Student: The target is a bacterial DUF5615 domain-containing protein: MKILVDVNLTPRWVGFLGEHGLVAVHWSSLGALNAKDEELLEAAIRGEYVLLTHDQDMGTLLALKQTTQPSVVLLRTSDLRPEVVGPKLVSILNDLREDLQAGALVVVEDERIRLRRLPI

The starting binder is a nanobody: EVQLVESGGRLVRTGGSLRLSCAASGSPVSDLSFGWFRQAPGKEREVVALIYKTDGYEWHADFVKGRFTISRDNAKNTVYLQMNSLKPEDTAVYYCAAYDSSSPELYWGQGTQVTVSS

How does it sit?

Tutor: All structures and binding outcomes here are computed, not measured. Numbering is sequential along each chain. The binder's F37, L50 and Y99 gather around target L64, on a helix. CDR2 lies by target D57 and K65, while CDR3 reaches the target's strand residues L105, V107, R114 and R116.

Student: In the first trial, is the binder weaker or stronger with S to H at position 33 and Y to L at position 99?

Tutor: Much weaker, by prediction. Binder Y99 rests against target G59, T60, A63 and L64, while S33 only grazes that helix. The variant has no reliable pose, and neither mutation can be blamed alone.

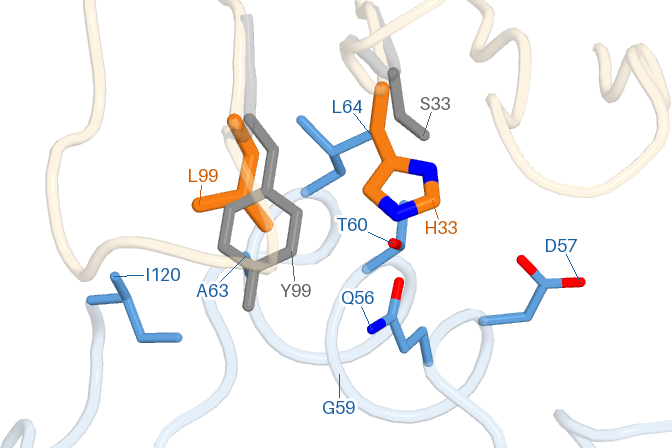
Y to L at position 99 and S to H at position 33, overlaid on the earlier pose near target T60 and L64, with old side chains gray, new ones orange and target residues blue. Here and below, any dashes link polar atoms that lie close in one sampled model; the text counts only contacts that most of the models share.

Student: Does Y to W at position 99, with S to E at position 103, strengthen binding?

Tutor: No, predicted binding gets far weaker. The pair alters both the ring against the helix and a residue with a backbone hydrogen bond to target R114. No dependable pose emerges to explain more.

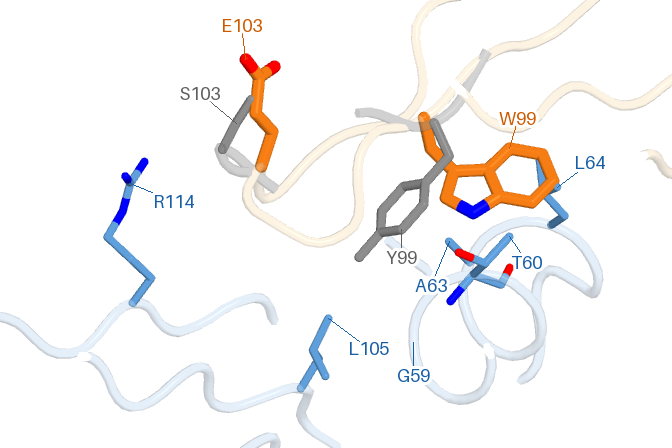
Y to W at position 99 and S to E at position 103, overlaid on the earlier pose near target L64 and R114.

Student: Would T to N at position 54 and S to D at position 102 help or hurt?

Tutor: Help, in the model. Binder position 54 loses its hydrogen bond to target D57, but position 102, previously hardly engaged, forms a salt bridge with target R76. That charge pairing may outweigh the loss. Both mutations enter the parent sequence, the best design so far.

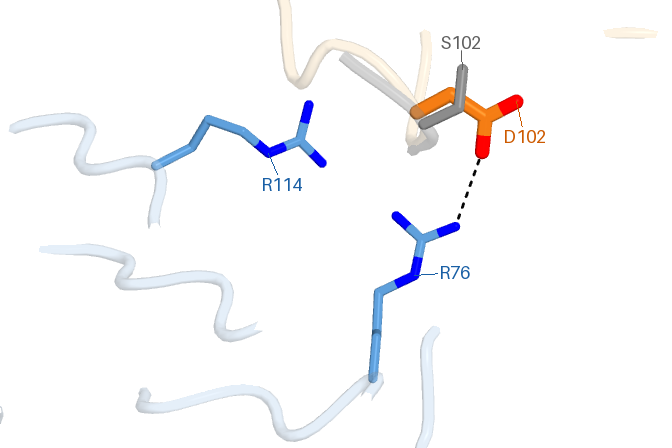
S to D at position 102, with target R76 and R114.

Student: Can you tell me whether P to L at position 104 improves or worsens binding?

Tutor: It improves predicted binding and is kept. Like proline, leucine lies against target V107, R114 and R116, with a backbone hydrogen bond to R116. Its larger, more flexible side chain may fit that surface better.

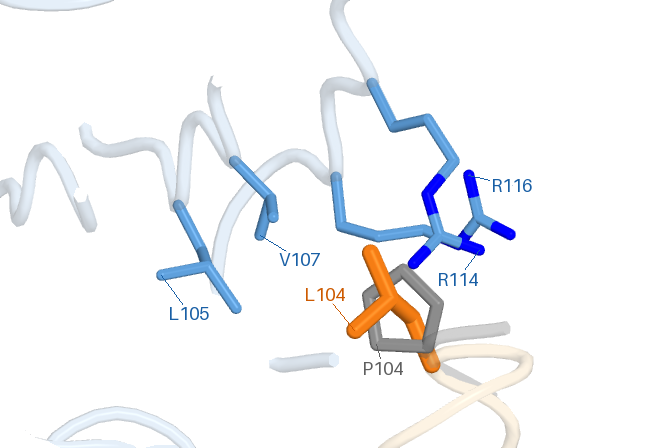
P to L at position 104, with target V107, R114 and R116.

Student: Weaker or stronger with S to F at position 33?

Tutor: Far weaker, as modelled. Phenylalanine presses on target T60, which serine only brushes, but binder E105 loses its salt bridge to target R116. The bulk may shift the binder.

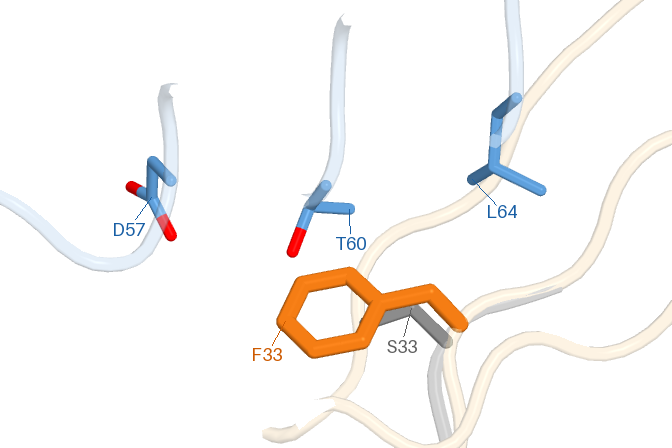
S to F at position 33, with target T60 and L64.

Student: Does F to L at position 34, with L to Y at position 104, strengthen binding?

Tutor: No, computed binding falls sharply. Binder position 34 loses its faint touch on target L64. Y104 adds a hydrogen bond to target Q56, but binder Y52 leaves target D57, and D102 loses a backbone hydrogen bond to target R114. Either mutation could be responsible.

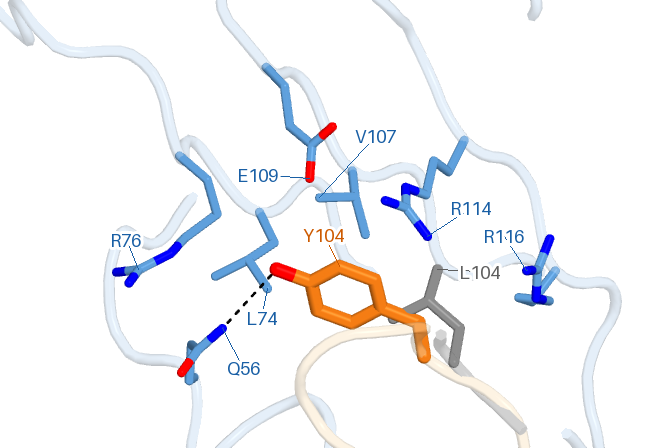
L to Y at position 104, with target Q56, L74, V107 and R114.

Student: Would F to I at position 34 help or hurt?

Tutor: Hurt, the prediction says. Both residues merely skim target L64, so the contacts don't explain it.

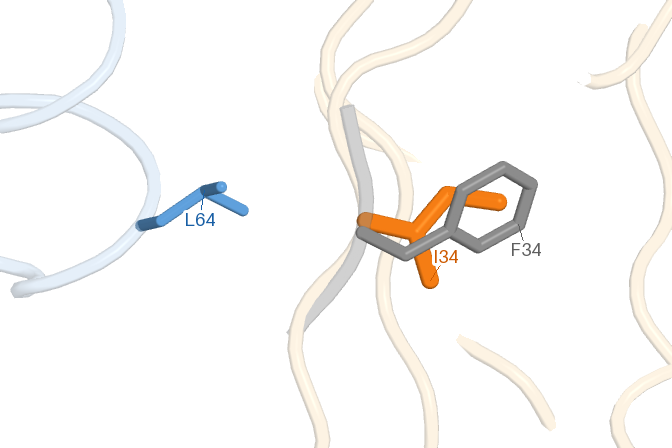
F to I at position 34, with target L64.

Student: Does S to D at position 101 improve or worsen binding?

Tutor: It improves modelled binding and joins the parent sequence. Serine has a backbone hydrogen bond to target R76, while aspartate settles against target Q56, whose amide may suit a carboxylate.

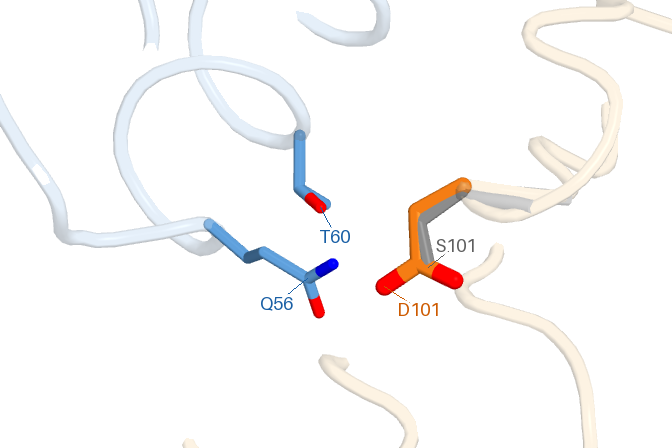
S to D at position 101, with target Q56 and T60.

Student: Weaker or stronger with L to Q at position 50?

Tutor: Neither, by prediction. Leucine touches target L64 and K65. Glutamine keeps L64 and hydrogen bonds to its backbone, perhaps offsetting the lost packing on K65. Leucine stays.

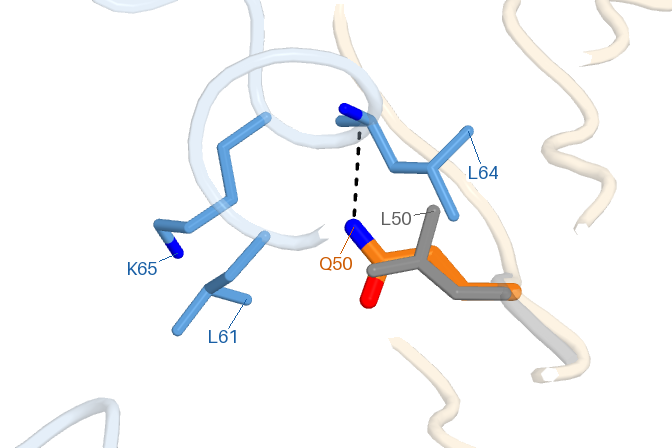
L to Q at position 50, with target L64 and K65.

Student: Does Y to N at position 99 strengthen binding?

Tutor: No, expected binding is far weaker. Tyrosine covers target T60, A63, L64 and I120, whereas asparagine yields no trustworthy pose. This trial isolates the position, suggesting a small polar group cannot serve that largely nonpolar patch.

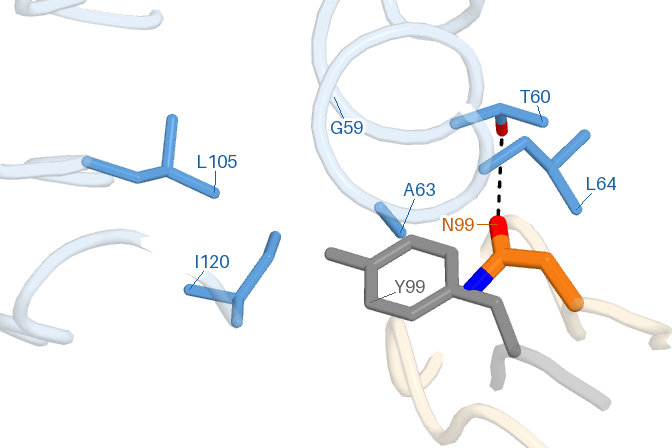
Y to N at position 99, with target T60, A63, L64 and I120.

Student: Would Y to G at position 57 help or hurt?

Tutor: Neither, really, in the model. The tyrosine's hydrogen bond to target E38 disappears, but binder W59 forms one instead, possibly compensating. The parent sequence is unchanged.

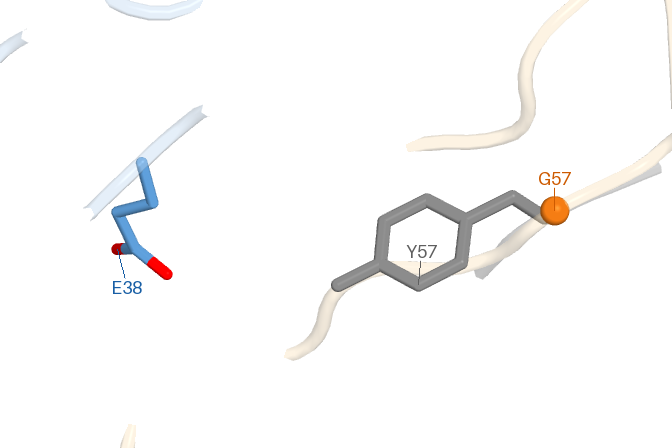
Y to G at position 57, with target E38.

Student: Can you tell me whether L to W at position 106 improves or worsens binding?

Tutor: It greatly worsens predicted binding. Leucine rests on target I120, while tryptophan hydrogen bonds to that residue's backbone and reaches target A63 and L64. Binder F37 and Y99 lose their hold on L64, so the big ring may crowd them out.

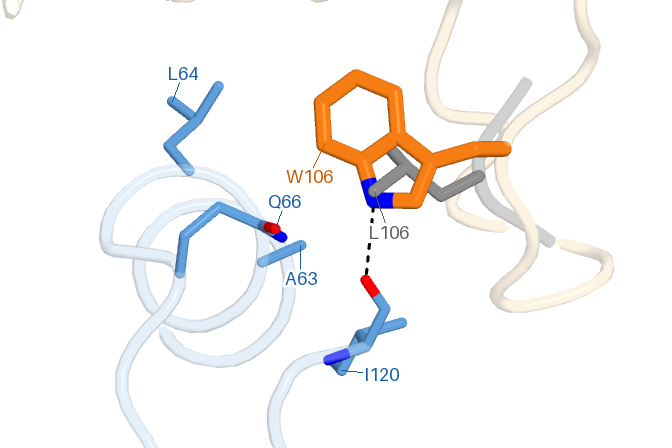
L to W at position 106, with target A63, L64 and I120.

Student: Weaker or stronger with G to S at position 35 and Y to G at position 99?

Tutor: Much weaker, as computed. Binder S35 turns a marginal touch on target L64 into packing and a hydrogen bond, but G99 has no lasting contact. Losing the ring probably outweighs the gains, though this trial cannot separate the mutations.

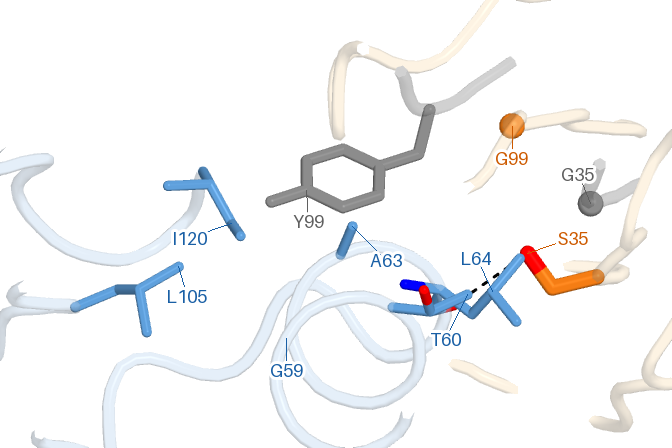
Y to G at position 99 and G to S at position 35, with target T60, A63 and L64.

Student: Does N to H at position 54, with E to Q at position 105, strengthen binding?

Tutor: No, predicted binding stays about the same, and neither is kept. Binder position 54 still only grazes target D57. Q105 gives up the salt bridge to target R116, which hints that this bridge is dispensable.

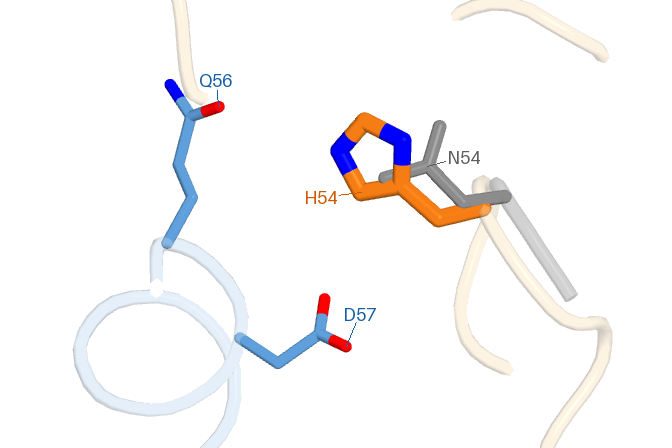
N to H at position 54, with target Q56 and D57.

Student: Would Y to L at position 52 and G to D at position 56 help or hurt?

Tutor: Help, by prediction, and both carry forward. Leucine meets target D57 and T60 as tyrosine does, and binder position 56 has no stable contact either way. The contacts leave the gain unexplained.

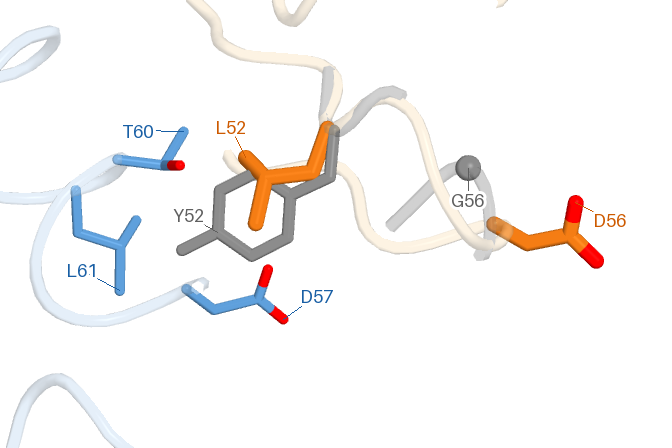
Y to L at position 52 and G to D at position 56, with target D57 and T60.

Student: Does D to R at position 102 improve or worsen binding?

Tutor: Neither; it looks neutral in the model, so aspartate stays. Binder D101 slips off target Q56, but the backbone hydrogen bond to target R114 survives the charge reversal. That casts doubt on a salt bridge as the reason for the earlier gain.

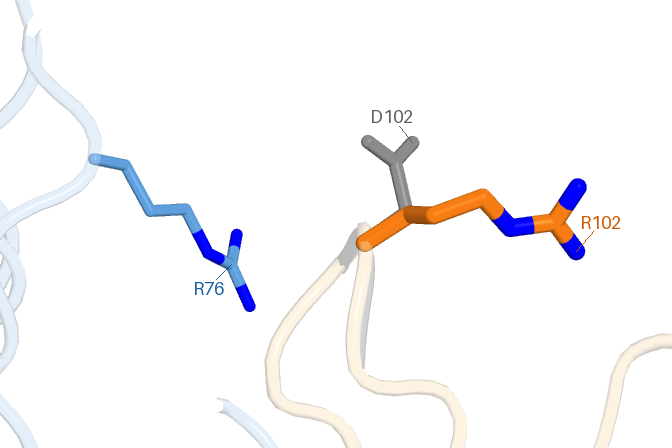
D to R at position 102, with target R76.

Student: Weaker or stronger with N to T at position 54 and Y to R at position 57?

Tutor: Neither, as predicted. Threonine regains its hydrogen bond to target D57, and arginine trades tyrosine's contacts with target E38 and L61 for salt bridges to target D37 and D57. Binder L52 also leaves target T60, so gains and losses may cancel.

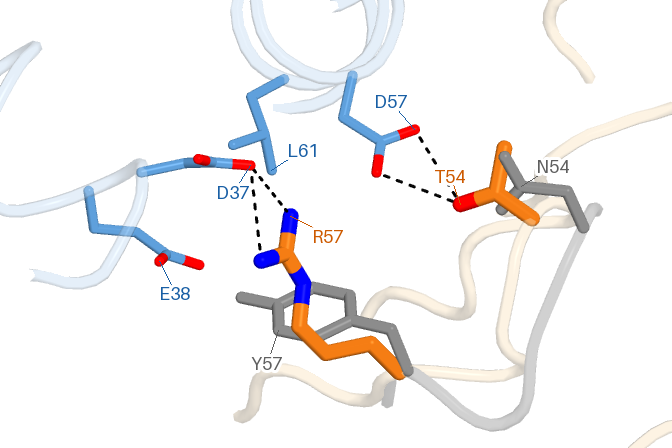
Y to R at position 57 and N to T at position 54, with target D37, E38 and D57.

Student: Which design is best overall?

Tutor: The one carrying L52, N54, D56, D101, D102 and L104, predicted to bind far better than the start: EVQLVESGGRLVRTGGSLRLSCAASGSPVSDLSFGWFRQAPGKEREVVALILKNDDYEWHADFVKGRFTISRDNAKNTVYLQMNSLKPEDTAVYYCAAYDDDSLELYWGQGTQVTVSS

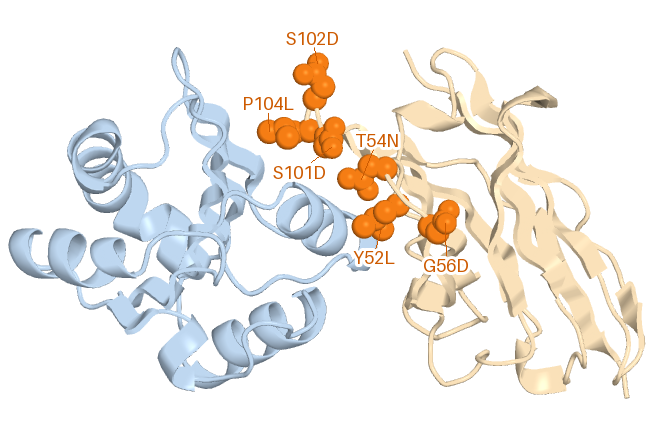
The whole final complex, with the target pale blue, the binder pale orange and side chains that differ from the start as orange spheres.

Student: What does this target want from a binder?

Tutor: The predictions favor nonpolar cover of the target helix around L64, supplied by binder F37, L50 and especially Y99, since every variant replacing that tyrosine fares far worse. They also favor leucine at 104 against the target strands, leucine at 106 on target I120, aspartate at 101 beside target Q56, and backbone hydrogen bonds to target R114 and R116. Binder L52 and D56 are favored as a pair.

Binder positions 50, 54, 57, 102 and 105 appear more tolerant. The predictions argue against bulky rings at 33 and 106, possibly also at 104, and against replacing F34. An extra hydrogen bond or salt bridge seems to offer little when existing packing is lost in exchange.